Minibinder mutants against a Streptomyces carrier domain-containing protein

The target was a carrier domain-containing protein from Streptomyces, possibly just one domain of it.

Target sequence: MIDADRVLFDGVTGAIRKAKQMNGDPGDYEITPASRLDADLAMDSLDHVAMLVAIEEEFGVIASDEDFALGSVTTVADVMDVVRRLTDVPRH

Starting binder: MTLEDLVRRLKERYGNITVYAERGRPTPLMADEKDGDIQFRFLRARSGKYYLLASLGDIVIAVEFEREEDRERIRRDLRELLRRLQ

All structures and binding outcomes here were computed, not measured.

When K34V was introduced into binder strand 2, the predicted complex was about as tight as before, and the mutation was dropped. Neither side chain made a steady contact with the target.

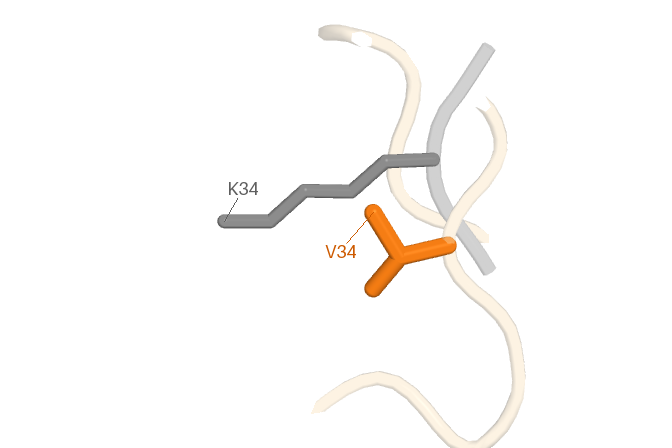
K34V, with no target residue near enough to draw; close-ups show old side chains in gray, new ones in orange and target residues in blue. Only one of the repeated predictions is pictured each time, with dashes for its possible hydrogen bonds; the text counts only contacts that most of the models share.

Grafting A45S, K49R and V60N onto the starting design left its predicted grip essentially unchanged, so none was kept. In strands 4 and 5, R49 formed a salt bridge with target E56 and N60 hydrogen-bonded to target D44, while S45 in strand 3 only grazed E56. Binder loop residues R46 and S47 each lost a hydrogen bond, which may have offset the gains.

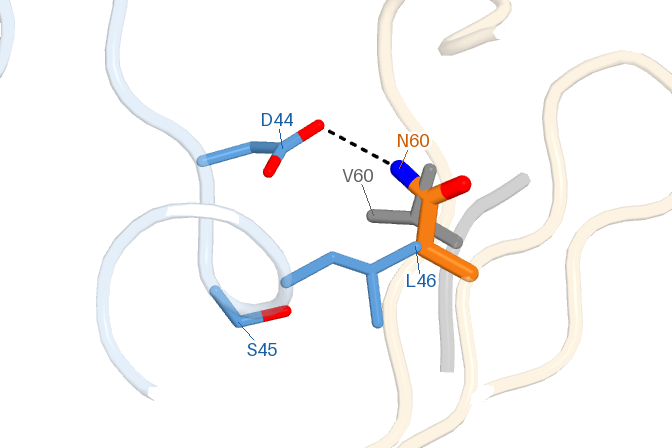
V60N with target D44, S45 and L46.

For Y14H, S55N and V60K together, the bottom line was improved predicted binding, and this mutant became the best design so far. V60 had rested against target D44 and L46. K60 kept the L46 contact and added a salt bridge to D44, a natural use of lysine's greasy stem and charged tip. Loop residue H14 and strand 4 residue N55 made no steady contact, though this mutant alone could not apportion credit.

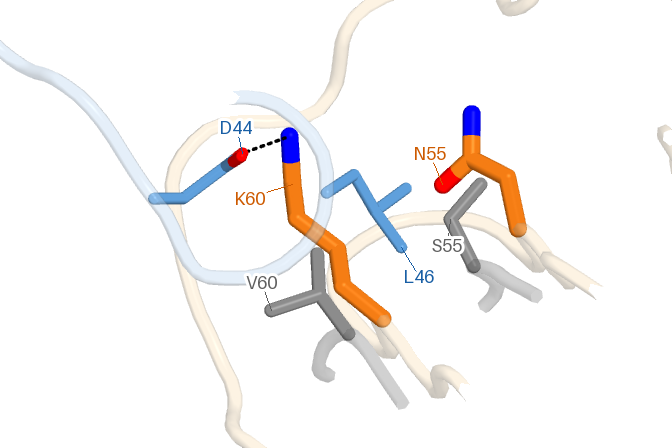
V60K and S55N with target D44 and L46.

With L29P in a binder loop, the modelled complex was about equally tight, and leucine stayed. L29 had only brushed target M22 and N23. Proline made no steady contact, and the backbone hydrogen bond from binder M30 to target M22 disappeared at little apparent cost.

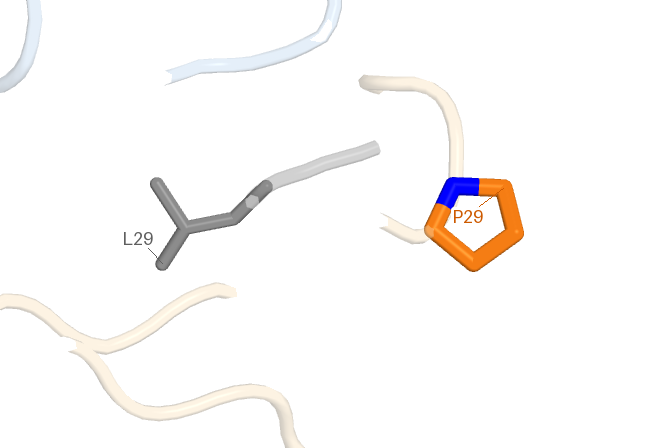
L29P, with the old binder laid onto the new pose and no target residue near enough to draw.

Adding E22G, R41K and S47D greatly loosened the predicted grip, and all three were discarded. No reliable pose remained. Binder E22 in strand 1 had hydrogen-bonded to the side chain and backbone of target S45, which a glycine has no side chain to reach. R41 in strand 3 had lain against target M22, and S47D put an acid where the binder backbone had bonded to target E56. Any of these could have contributed.

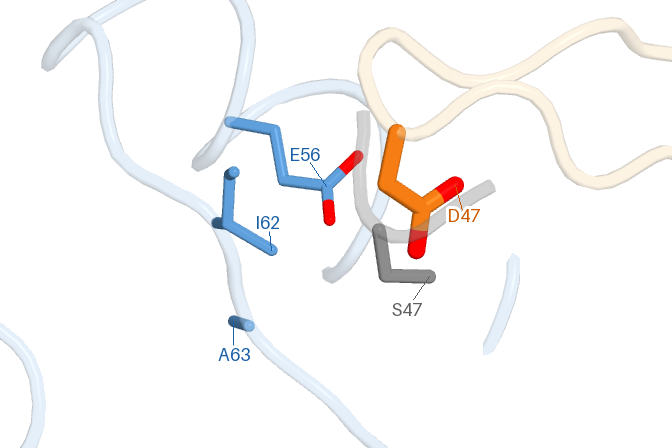
S47D with target E56, I62 and A63.

Y51G came out with far poorer predicted binding and was rejected. The strand 4 tyrosine had packed against V49 on a target helix, and without it the model found no convincing pose. Removing the ring probably uncovered that hydrophobic patch, and glycine may also have destabilized the strand.

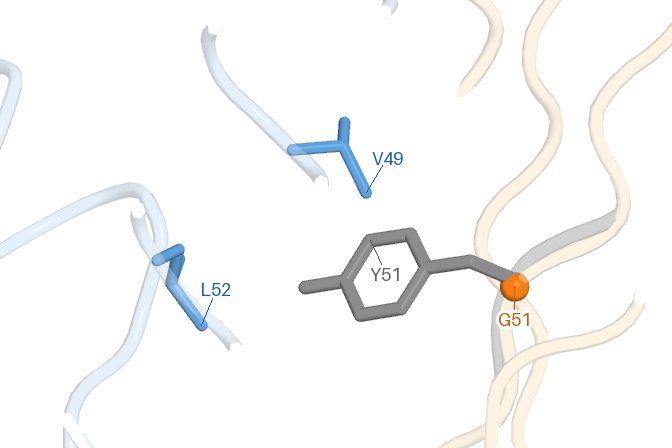
Y51G laid onto the earlier design's pose, with target V49 and L52.

When K60V restored the original valine, the predicted complex was weaker, so lysine stayed. K60's salt bridge to target D44 and packing on L46 gave way to an uncertain pose. This isolated lysine as a contributor to the earlier three-mutation gain.

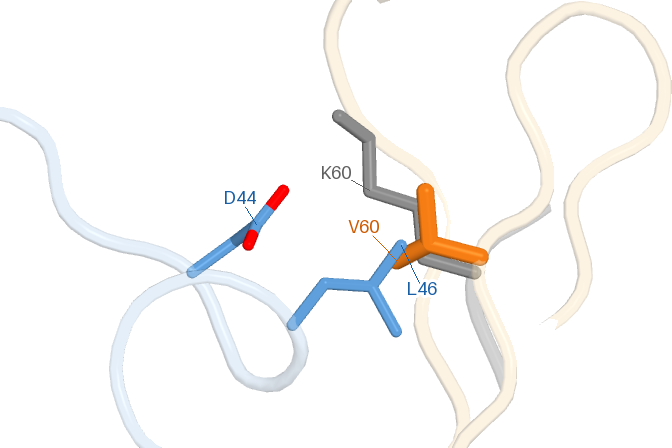
K60V with target D44 and L46.

Putting A54K into strand 4 loosened the modelled grip, and it was not kept. Both residues made only glancing contact with target L46. Binder M30 traded its backbone bond to target M22 for packing on N23, but the L29P mutant had lost that bond harmlessly, so the contacts did not explain the decline.

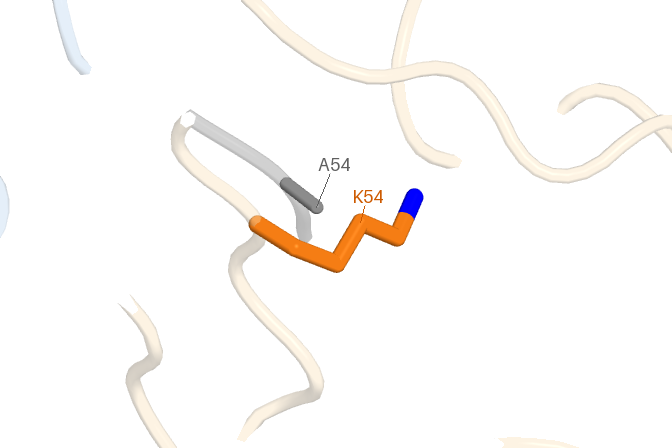
A54K, with no target residue near enough to draw.

The verdict on R46I was poorer predicted binding, and arginine was retained. This loop residue kept its backbone hydrogen bond to target E56, but its packing shifted from E56 and G60 to E56 and E57. A long, positive side chain probably suited this acidic spot better than a branched hydrophobe.

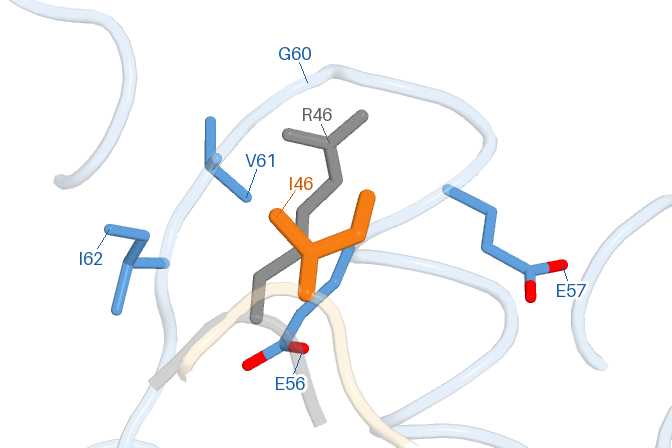
R46I with target E56, E57, G60, V61 and I62.

With E22D, the predicted complex was tighter, giving a new best design so far. Aspartate kept both hydrogen bonds to target S45, packed against it, and no longer held its charge close to target D44. The shorter acid probably eased repulsion. The gain came despite K60 losing its salt bridge to D44 and binder R25 nearing the like-charged target K20.

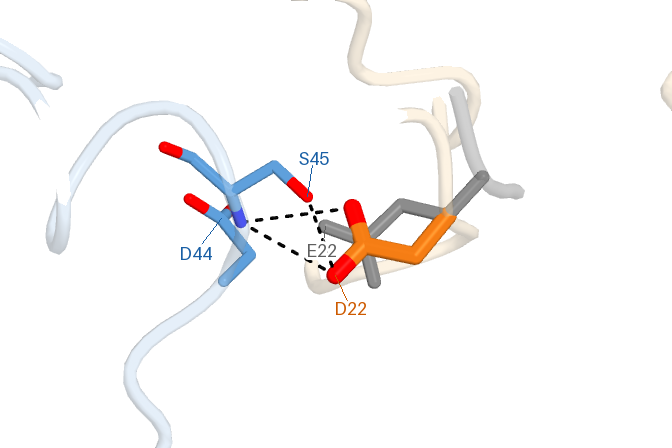
E22D with target D44 and S45.

Grafting E12R onto the best design so far left its predicted grip about the same, and it was set aside. Neither residue at this helix 1 position made steady contact with the target.

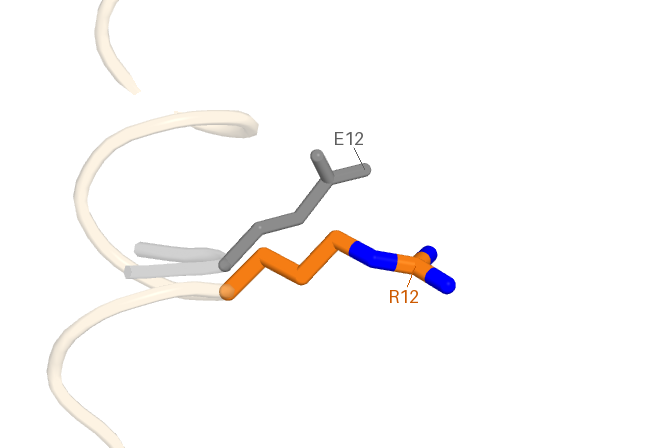
E12R, with no target residue near enough to draw.

The bottom line on E64K was improved predicted binding, and it was carried forward. In strand 5, E64 had sat close to target D65, acid beside acid. Lysine packed against D65 and formed a salt bridge, apparently turning repulsion into attraction.

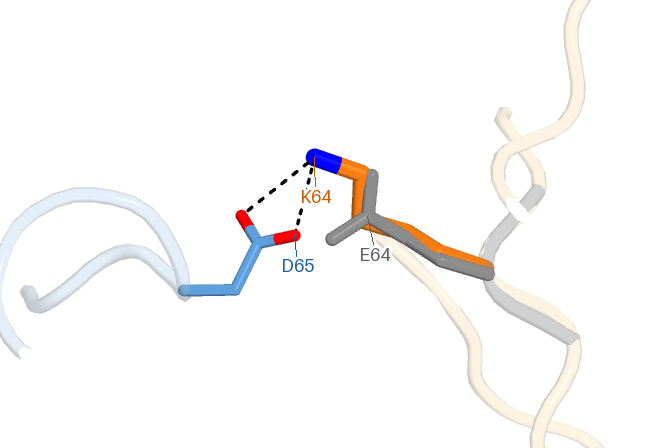
E64K with target D65.

When L29F, Y51T and A62M were introduced, the predicted complex was far weaker, and the set was discarded. No dependable pose emerged. Binder L29 had by then packed on target M22 and N23, Y51 on V49, and A62 in strand 5 had skimmed L46 and V49. Losing the ring echoed Y51G, but the two bulkier residues could also have crowded the interface.

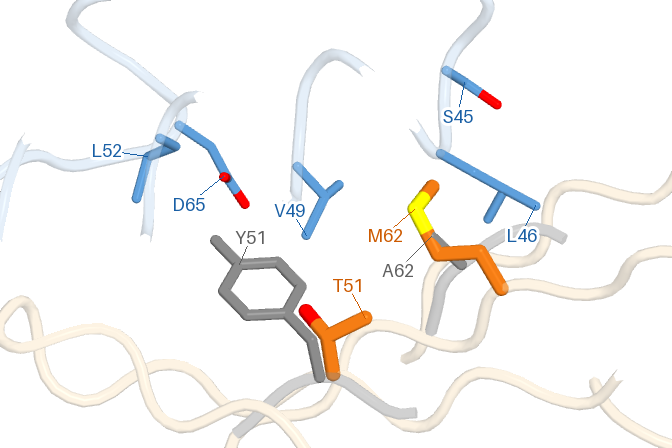
A62M and Y51T with target S45, L46, V49, L52 and D65.

Adding D22A, Y51F and N55Y sharply loosened the modelled grip, and none was kept. The pose was again uncertain. Alanine could not supply D22's hydrogen bonds to target S45, phenylalanine removed the hydroxyl from the ring on target V49, and tyrosine added bulk where N55 had come to rest on target L46. Their individual effects could not be separated.

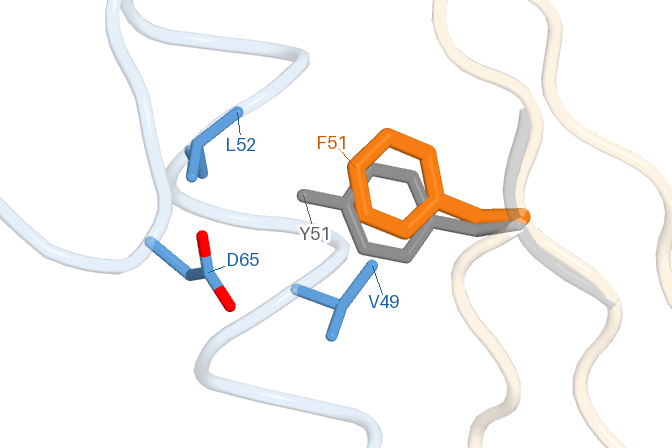
Y51F laid onto the earlier design's pose, with target V49, L52 and D65.

P28K, R41P and K60G together gave poorer predicted binding and were dropped. Loop residue P28 had made a backbone hydrogen bond with target G24; lysine instead formed a salt bridge with target D47 but sat near the positive K20. P41 still packed on target M22, while G60 gave up the D44 contact and scarcely reached L46. Binder T27 also lost its bond to target N23. The lost contacts plausibly outweighed the new ones.

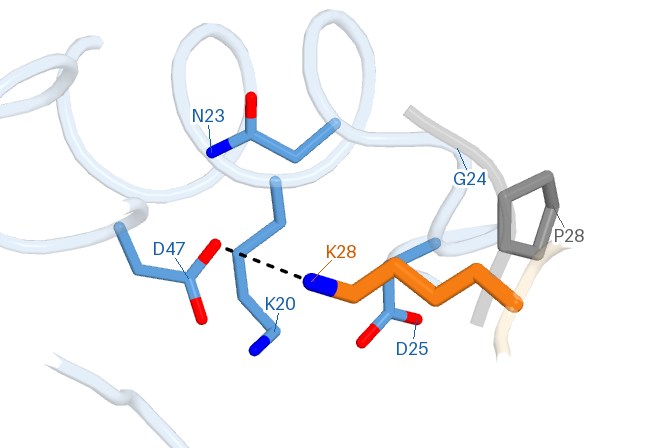
P28K, with the old binder laid onto the new pose, and target K20, N23, G24, D25 and D47.

With A54E, the predicted complex was weaker, so alanine stayed. Position 54 still only grazed target L46, and neighboring N55 lost its packing there. Since both charges had fared worse, size or burial within the binder may have been the problem.

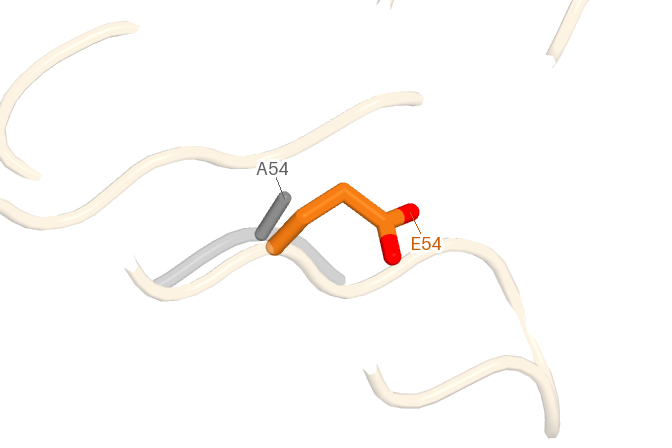
A54E, with no target residue near enough to draw.

Grafting on V7A, K34V and A45S improved the predicted grip, and all three were kept. Positions 7, in helix 1, and 34 made no steady target contact. Binder S45 hydrogen-bonded to target E56, which alanine had only brushed, and R46 gained packing on target I62. The serine was a plausible cause, but it was never tested alone and had not made this bond in its earlier mutant.

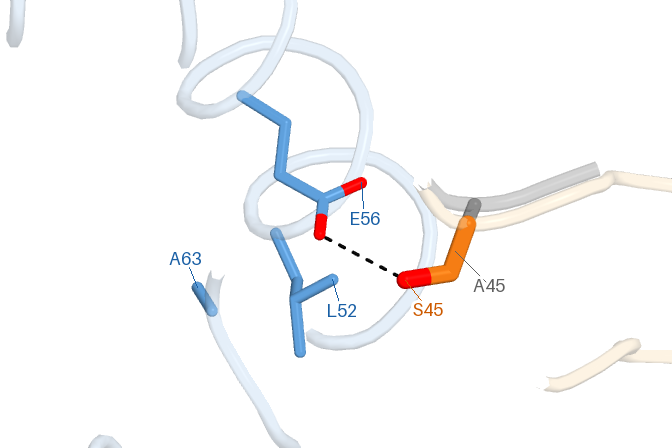
A45S with target L52, E56 and A63.

That mutant was the best overall, with a confidently modelled interface and far better predicted binding than the start. It carried V7A, Y14H, E22D, K34V, A45S, S55N, V60K and E64K.

Final binder: MTLEDLARRLKERHGNITVYADRGRPTPLMADEVDGDIQFRFLRSRSGKYYLLANLGDIKIAVKFEREEDRERIRRDLRELLRRLQ

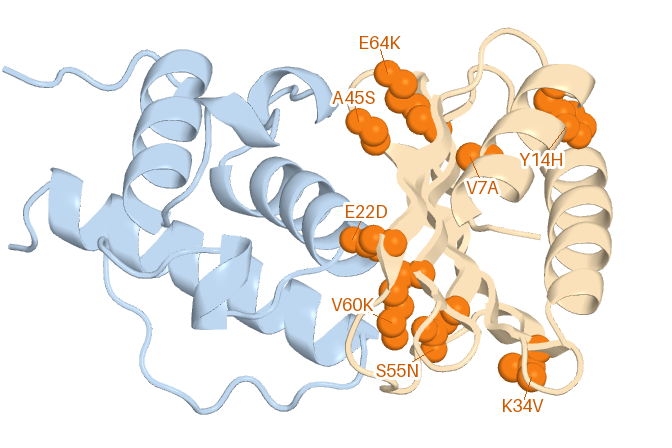
The final complex, with the target in pale blue, the binder in pale orange and side chains that differ from the start as orange spheres.

The predictions favored covering the target's hydrophobic L46 and V49, with binder Y51 on V49 and L53 on both, while matching the surrounding acids. That meant lysine at binder 60 beside target D44, lysine at 64 opposite D65, and arginine at 46 along E56, with serine at 45 a possible further help. A short acid at binder 22 suited target S45, and the binder loop from 27 to 30 lay along target M22 to G24, partly through backbone hydrogen bonds. The predictions disfavored glutamate close to target D44 or D65, branched hydrophobes at binder 46 or 60, long charged side chains at 54, and stripping the ring from 51.